The target is Immunity protein 22 from Flavobacteriaceae.

Target sequence: MNKFELYWRDLNIGSIVKTYFDMRDFGIISYKFDYLAEPSENKHLADFIKHSIRSSILIEEGDEEENAESAEIEEREFLDLINTTDWYLINEKGERKIILCPMFHEDDGITWMIDMKAAQS

Starting nanobody sequence: QVKLQESGGGLVQPGESLTLSCAVSVRSGIVFLMGWYRQAPGKQREMVASITGAGFIQYLDSVKGRFTVSRDNTKNTVKLQMNSLKPEDTAIYYCNAIILRLSRFYPYWGQGTQVTVSS

In silico complex, binder last:
Amino acid sequence: MNKFELYWRDLNIGSIVKTYFDMRDFGIISYKFDYLAEPSENKHLADFIKHSIRSSILIEEGDEEENAESAEIEEREFLDLINTTDWYLINEKGERKIILCPMFHEDDGITWMIDMKAAQS
Amino acid sequence: QVKLQESGGGLVQPGESLTLSCAVSVRSGIVFLMGWYRQAPGKQREMVASITGAGFIQYLDSVKGRFTVSRDNTKNTVKLQMNSLKPEDTAIYYCNAIILRLSRFYPYWGQGTQVTVSS
Repeated sequence: MNKFELYWRDLNIGSIVKTYFDMRDFGIISYKFDYLAEPSENKHLADFIKHSIRSSILIEEGDEEENAESAEIEEREFLDLINTTDWYLINEKGERKIILCPMFHEDDGITWMIDMKAAQS
Repeated sequence: QVKLQESGGGLVQPGESLTLSCAVSVRSGIVFLMGWYRQAPGKQREMVASITGAGFIQYLDSVKGRFTVSRDNTKNTVKLQMNSLKPEDTAIYYCNAIILRLSRFYPYWGQGTQVTVSS
């Protein structure tokens, strides 16, 4: 089972562990996320993770405009966690890889931006 | 509502420089990624330079060392400094912005500005 440690700067945020068989290449991989936060950053990071999960739900369930509007306002409070290069994974070999904009999902899923060409037509 | 306003294209001689500029106006969401694409006649559009709000940058290999991308997060303005221009840099250059809204990315494009380097 592949395991990664998720970091924000020097803080180990949690572990990412596959809970299903590998769908490699272009498949969707489901990860179990176990949250481990340091006291000085726990609330802000926890609130961000909750915000990210809520945002994912709002998009999947369609348009509840007042809830979406409040979530957009809330999203701006987390710019330091969104607009950064301080997120990274450490694999079982100790190799570090920077990831951009991790997003948390309701089924213990996590995704991140890998390719800065997301605007491909 | 997202608006992209490009400027700075033109006709130059080989070895000369140009600066492209693009201002991105948004009412909601976060301008996560800004950048420049180009399309030459008969070719596919290709990414030239891309920059996040935190300053993480990616370049097309053929422009590394000659082109420099920068952004002003307060004004949501992205610039492309193009030095040592070559005829093969001739293309329509498009500003691109990726807006993050509720954990999804939405791309927006400018109308394009012509850069011509005479052969």

Every structure and outcome described here is a model's prediction, and none comes from an experiment.

Q: With the starting nanobody as the reference, what happens when its CDR1 loop takes valine in place of Gly29 and phenylalanine in place of Ile30?

A: The variant is predicted to bind worse. Ile30 rests against the target's Glu75 and Leu79, whereas phenylalanine meets Leu79 and Asn83, and the new valine finds no lasting partner. The binder shifts, and its Leu33, Phe56 and Gln58 lose the target's Met116. Extra bulk in CDR1 may be unseating other parts of the interface.

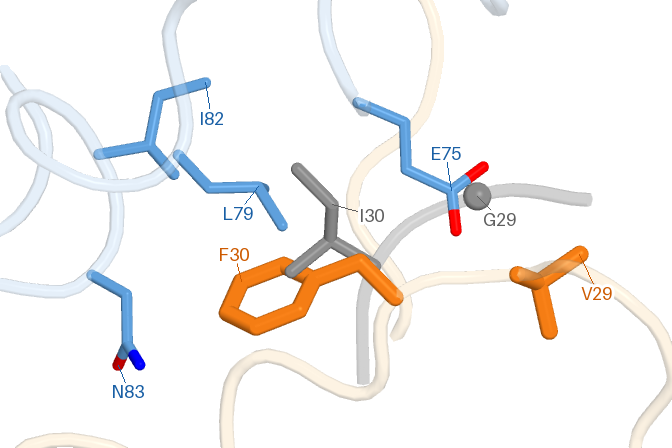
Valine in place of Gly29 and phenylalanine in place of Ile30, with old side chains gray, new ones orange and the target's Glu75, Leu79, Ile82 and Asn83 blue. In every panel, a dashed line is a polar contact in that particular model; only those that persist from model to model count as bonds in the text.

Q: What about valine in place of Leu33, also in CDR1?

A: This comes out ahead in the prediction and becomes the reference. Leucine touches the target's Met116, while valine touches both Met113 and Met116. The binder's Ile98 also reaches Met113, although its Ser103 loses a backbone hydrogen bond to the target's Glu75. The shorter hydrophobic side chain seems to fit these methionines more snugly.

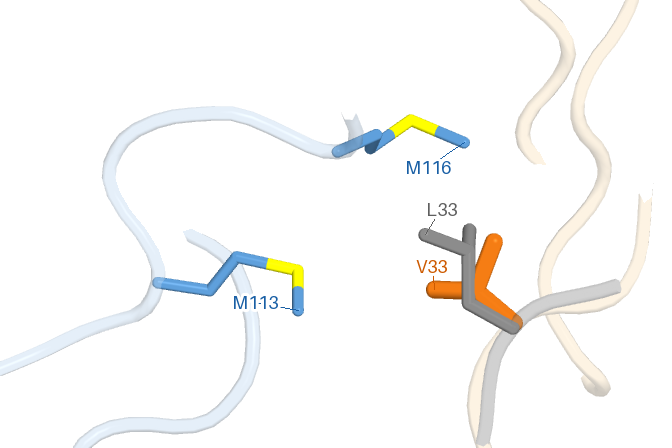
Valine in place of Leu33, beside the target's Met113 and Met116.

Q: How does CDR3 fare with glycine in place of Ser103 and tyrosine in place of Phe105?

A: The pair is predicted to weaken binding greatly. Both original residues lean on the target's Met103, and neither replacement does. Glycine makes a backbone hydrogen bond to the target's Glu75, while tyrosine keeps Met113 and trades packing against Cys101 for a hydrogen bond to its backbone. These polar links apparently cannot repay the lost packing.

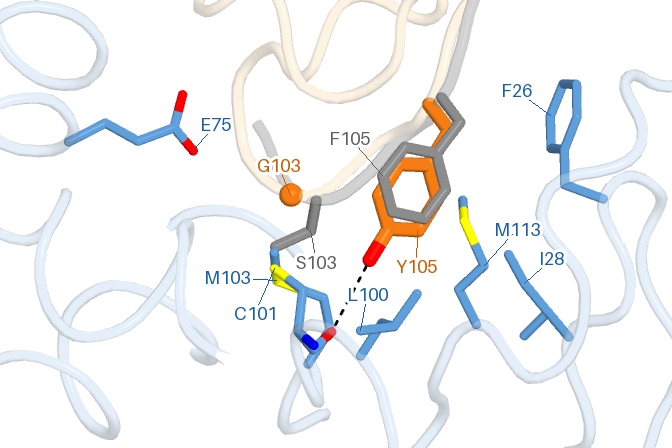
Glycine in place of Ser103 and tyrosine in place of Phe105, near the target's Glu75, Cys101, Met103 and Met113.

Q: What if the same loop takes serine in place of Arg104 and lysine in place of Phe105?

A: This variant falls far behind in the prediction. It cannot be placed reliably on the target, so its contacts are unknown. In the reference, Arg104 only grazes the target, while Phe105 sits against the target's Cys101, Met103 and Met113. Putting a charge on that nonpolar patch is a plausible cause, though the two substitutions are not separated.

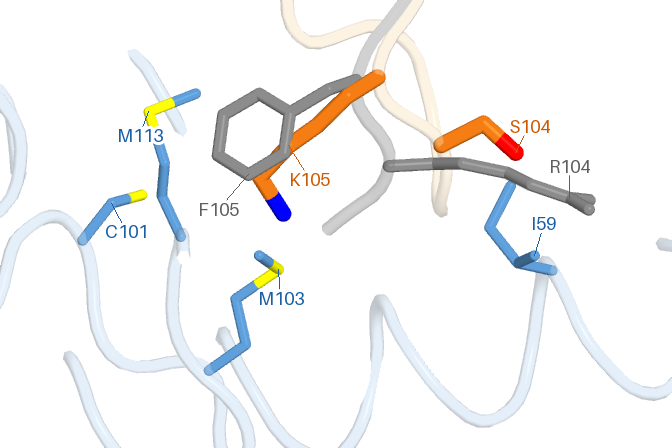
Serine in place of Arg104 and lysine in place of Phe105, laid onto the reference pose near the target's Ile59, Cys101, Met103 and Met113.

Q: What comes of tyrosine in place of Leu100 and methionine in place of Ser103, both in CDR3?

A: Together they are predicted to boost binding, and both are carried forward. Leucine reaches only the target's Ile82, whereas tyrosine also covers Glu75, Cys101 and Met103. Methionine keeps serine's contact with the target's Met103 and extends to Ser52, Ser55, Ser56 and His105. Both larger side chains appear to fill unused space, so neither can claim the gain alone.

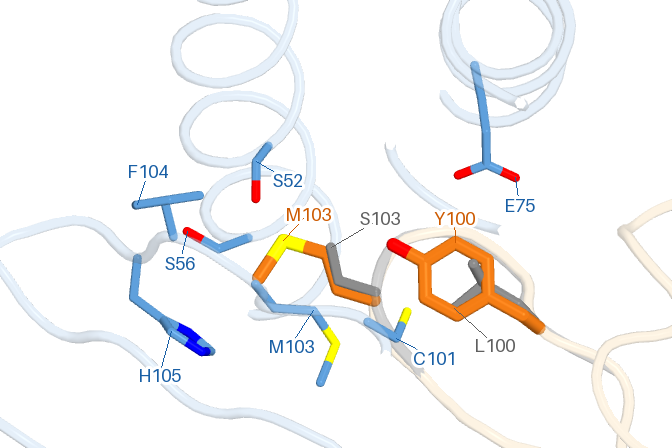
Tyrosine in place of Leu100 and methionine in place of Ser103, with the target's Ser52, Ser56, Glu75, Cys101, Met103 and His105.

Q: And glutamate in place of Gly55 in CDR2, with lysine in place of the binder's new Met103?

A: The variant is predicted to bind better and becomes the reference. Glutamate has no stable contact with the target. Lysine packs against the target's Ser52, Ile59, Met103 and His105, and hydrogen-bonds to Ser56 and the backbones of Ser52 and Phe104. A long carbon chain with a polar tip seems suited to this mixed surface, though glutamate may contribute too.

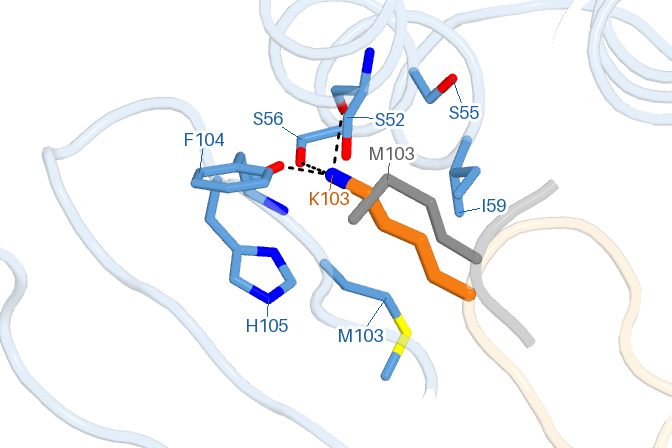
Lysine in place of the binder's Met103, among the target's Ser52, Ser56, Ile59, Met103, Phe104 and His105.

Q: What is the effect of valine in place of Thr52 in CDR2 and valine in place of Phe105 in CDR3?

A: Predicted binding diminishes sharply. Thr52 lies against the target's Met116, but its replacement only brushes other residues. At binder position 105, valine holds the target's Met113 while losing Cys101 and Met103. Valine is probably too short to span the patch that the ring covers, although either substitution could be costly.

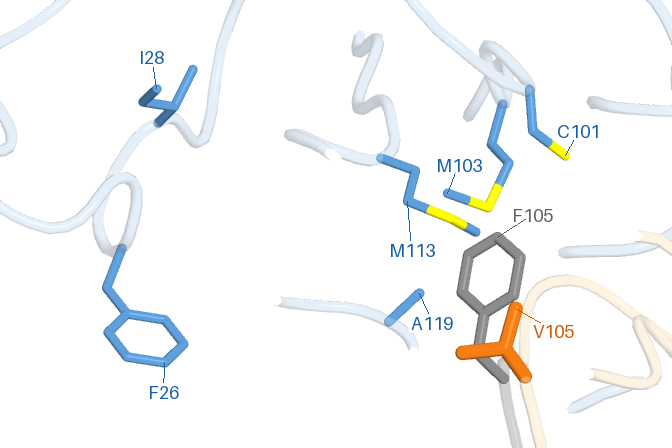
Valine in place of Phe105, near the target's Cys101, Met103 and Met113.

Q: How does the binder do with arginine in place of Tyr100?

A: It is predicted to bind far worse. Arginine forms a salt bridge with the target's Glu74 and retains Ile82 and Cys101, but gives up Met103. The binder's Gly53 and Ala54 also lose their backbone hydrogen bonds to the target's Asn83. A new charge pair appears to be poor compensation for the ring's packing and these CDR2 bonds.

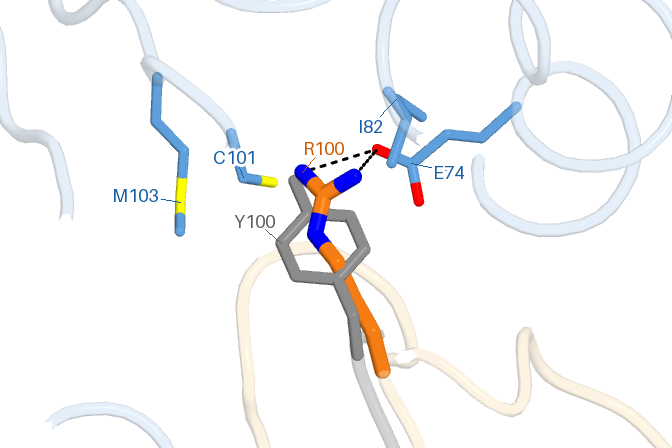
Arginine in place of Tyr100, with the target's Glu74, Ile82, Cys101 and Met103.

Q: What about tyrosine in place of Arg104 in CDR3?

A: The substitution is predicted to be harmful. Arginine has no persistent partner on the target, and tyrosine gains one in Ile59. However, the binder's Gly29 and Ile30 let go of the target's Glu75, and its Phe32 loses the target's Leu100. These CDR1 losses may outweigh the contacts gained here and elsewhere.

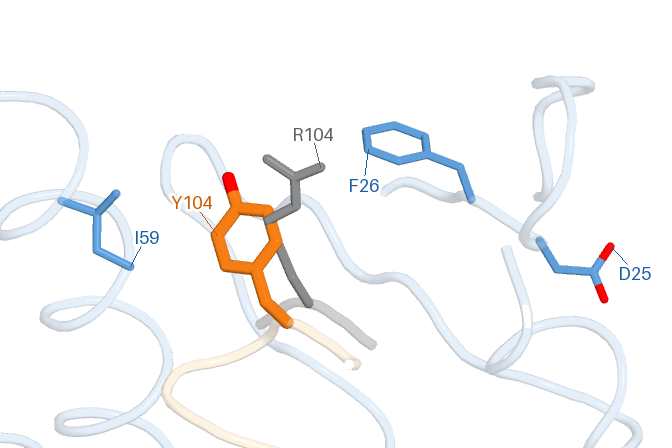
Tyrosine in place of Arg104, near the target's Asp25, Phe26 and Ile59.

Q: Further along CDR3, what does methionine in place of Pro107 do?

A: It comes out behind in the prediction. Proline skims the target's Ala118, while methionine settles against Gln120. Meanwhile the binder's Phe32 loses the target's Leu100 and Met113, and its Lys103 loses Ile59. Proline restricts the backbone, so its value may lie in holding the loop's shape.

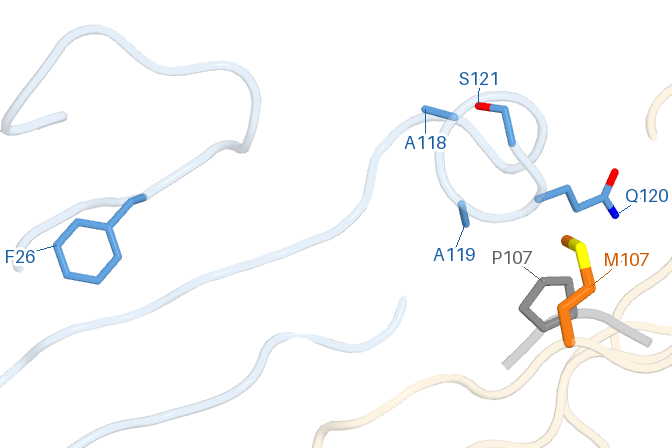
Methionine in place of Pro107, beside the target's Ala118, Ala119 and Gln120.

Q: Back in CDR1, what follows from isoleucine in place of Phe32?

A: Binding is predicted to weaken. Phenylalanine lies across the target's Ile82, Leu100, Cys101 and Met113, whereas isoleucine makes only glancing contact with Ile82, Asn83 and Cys101. Both side chains are hydrophobic, which suggests that the ring's reach and flat shape matter here.

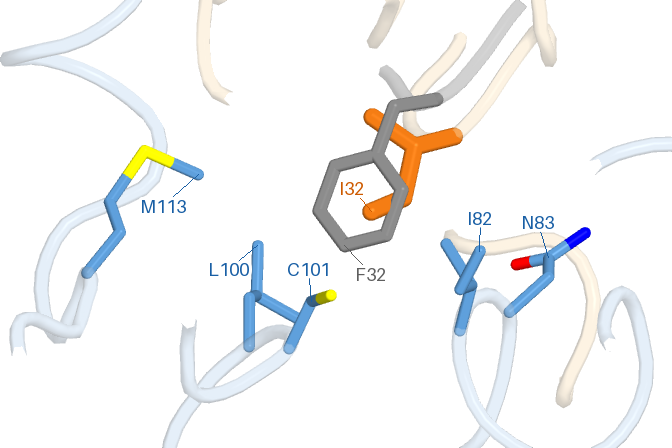
Isoleucine in place of Phe32, with the target's Ile82, Asn83, Leu100, Cys101 and Met113.

Q: What if CDR3 has phenylalanine in place of Tyr100 and arginine in place of Lys103?

A: This variant is predicted to bind worse. Like tyrosine, phenylalanine meets the target's Ile82, Cys101 and Met103. Arginine preserves lysine's hydrogen bonds to the target backbone, and bonds to the side chains of Ser52 and His105 instead of Ser56. With so much retained, the contacts do not explain the decline.

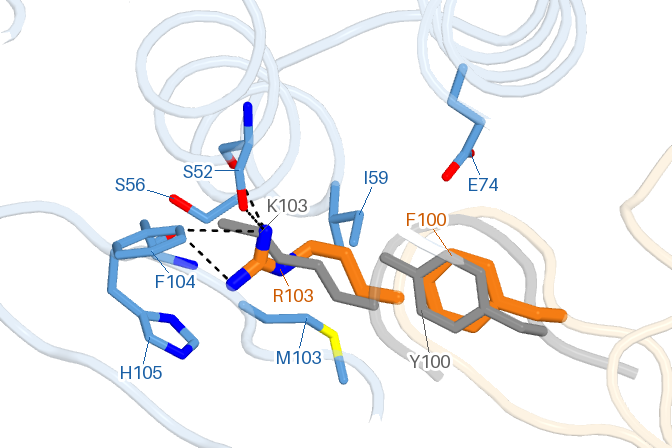
Phenylalanine in place of Tyr100 and arginine in place of Lys103, near the target's Ser52, Ser56, Glu74, Met103, Phe104 and His105.

Q: How does the binder respond to proline in place of Arg104?

A: The change is predicted to be very harmful. Proline touches the target's Met103, where arginine has no lasting contact, but the whole binder moves. Its Gly53 and Ala54 lose their hydrogen bonds to the target's Asn83, and its Leu102 leaves Ile59. Since tyrosine also does worse here, arginine may help indirectly, and proline may additionally distort the loop.

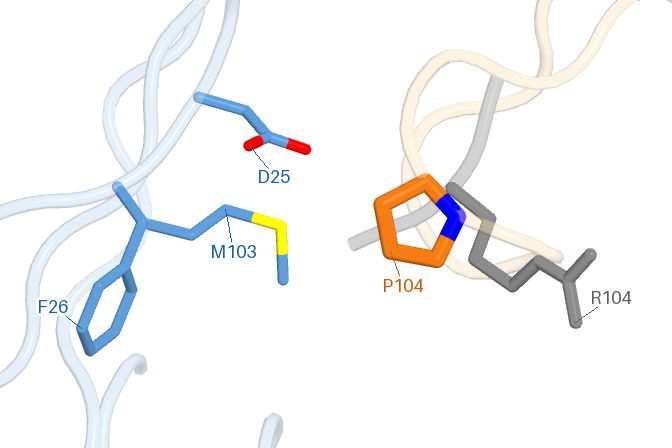
Proline in place of Arg104, beside the target's Asp25, Phe26 and Met103.

Q: What happens with glutamate in place of Phe32 and aspartate in place of Tyr100 in the binder?

A: The variant comes out far behind in the prediction, and no dependable bound arrangement emerges. The original rings cover the target's Ile82, Leu100, Cys101, Met103 and Met113 between them. Acidic side chains are costly to pull out of water, and this nonpolar surface probably offers them little in return.

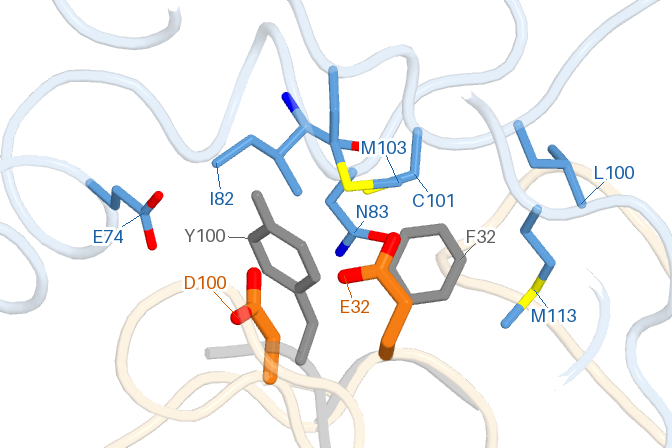
Glutamate in place of Phe32 and aspartate in place of Tyr100, laid onto the reference pose by the target's Ile82, Leu100, Cys101, Met103 and Met113.

Q: What about tryptophan in place of Phe56 in CDR2, with phenylalanine in place of Asn96 in CDR3?

A: The pair is predicted to diminish binding substantially. Phe56 fits against the target's Thr85, Leu100 and Met116, of which tryptophan keeps only Leu100. Asn96 hardly reaches the target's Ala118, and its replacement finds no consistent partner. Larger side chains yield less contact here, perhaps because one or both fit poorly.

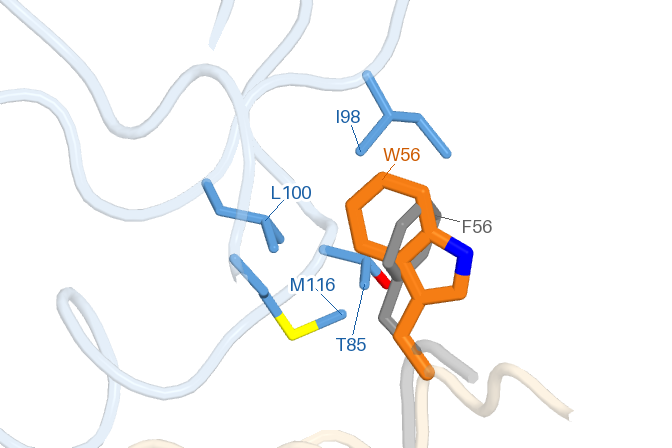
Tryptophan in place of Phe56, with the target's Thr85, Ile98, Leu100 and Met116.

Q: How does CDR3 do with leucine in place of Tyr100 and phenylalanine in place of Leu102?

A: Predicted binding is weaker. Leucine only brushes the target's Ile82, Cys101 and Met103, which tyrosine packs against. At binder position 102, phenylalanine keeps the target's Asn67 and Ala71 but loses Ile59, Ser70 and a backbone hydrogen bond to Glu74. Where the loop carries its ring seems to matter.

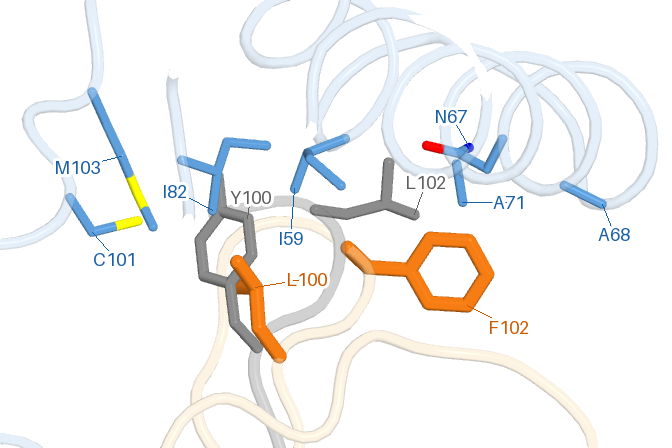
Leucine in place of Tyr100 and phenylalanine in place of Leu102, near the target's Ile59, Asn67, Ala71, Ile82, Cys101 and Met103.

Q: What does asparagine in place of Ser28 do in CDR1?

A: It is predicted to be harmless, leaving binding about the same, and the reference stays as it is. Serine lightly touches the target's Ala71 and Glu75, and asparagine just grazes Glu75. This position at the rim appears able to take either small polar residue.

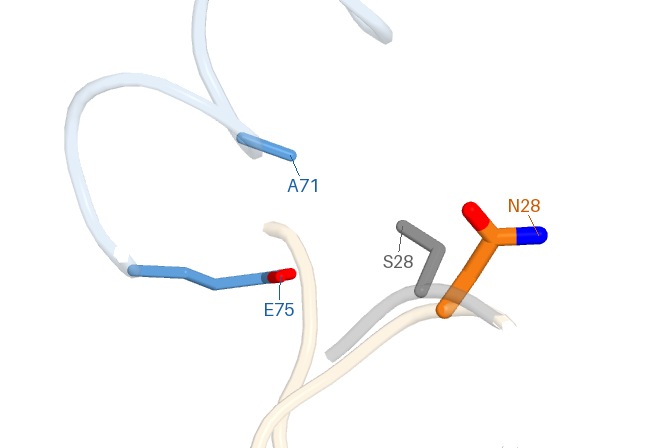
Asparagine in place of Ser28, beside the target's Ala71 and Glu75.

The best design overall carries valine in place of Leu33, glutamate in place of Gly55, tyrosine in place of Leu100 and lysine in place of Ser103. It is predicted to bind far better than the starting nanobody, and its interface is modelled with confidence.

Final sequence: QVKLQESGGGLVQPGESLTLSCAVSVRSGIVFVMGWYRQAPGKQREMVASITGAEFIQYLDSVKGRFTVSRDNTKNTVKLQMNSLKPEDTAIYYCNAIIYRLKRFYPYWGQGTQVTVSS

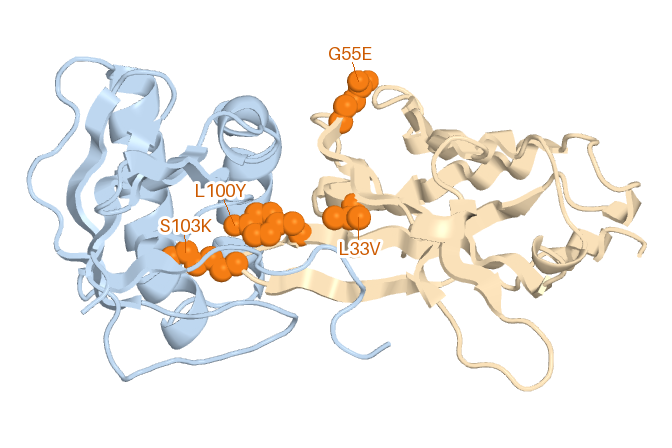
The whole final complex, with the target pale blue, the binder pale orange and the side chains that differ from the start as orange spheres.

Against this target, the predictions favor aromatic rings over the nonpolar surface around its Ile82, Cys101, Met103 and Met113, supplied by the binder's Phe32, Tyr100 and Phe105. They also favor a compact valine at binder position 33, against the target's Met113 and Met116. At position 103, the preferred design has lysine, which combines packing with hydrogen bonds around the target's Ser52, Ser56 and Phe104. The binder's hydrophobic Ile30, Phe56 and Leu102 extend the interface, and its Gly53 and Ala54 hold the target's Asn83 through their backbone.

The predictions disfavor charged or smaller side chains at binder positions 32, 100 and 105, and replacing Arg104 or Pro107, despite their scant contact. Variants with extra bulk at 30, 56 or 102, or a hydroxyl on the ring at 105, also fall behind, though each carries a second substitution. A new hydrogen bond or salt bridge tends not to pay off in these models when it comes at the expense of existing packing.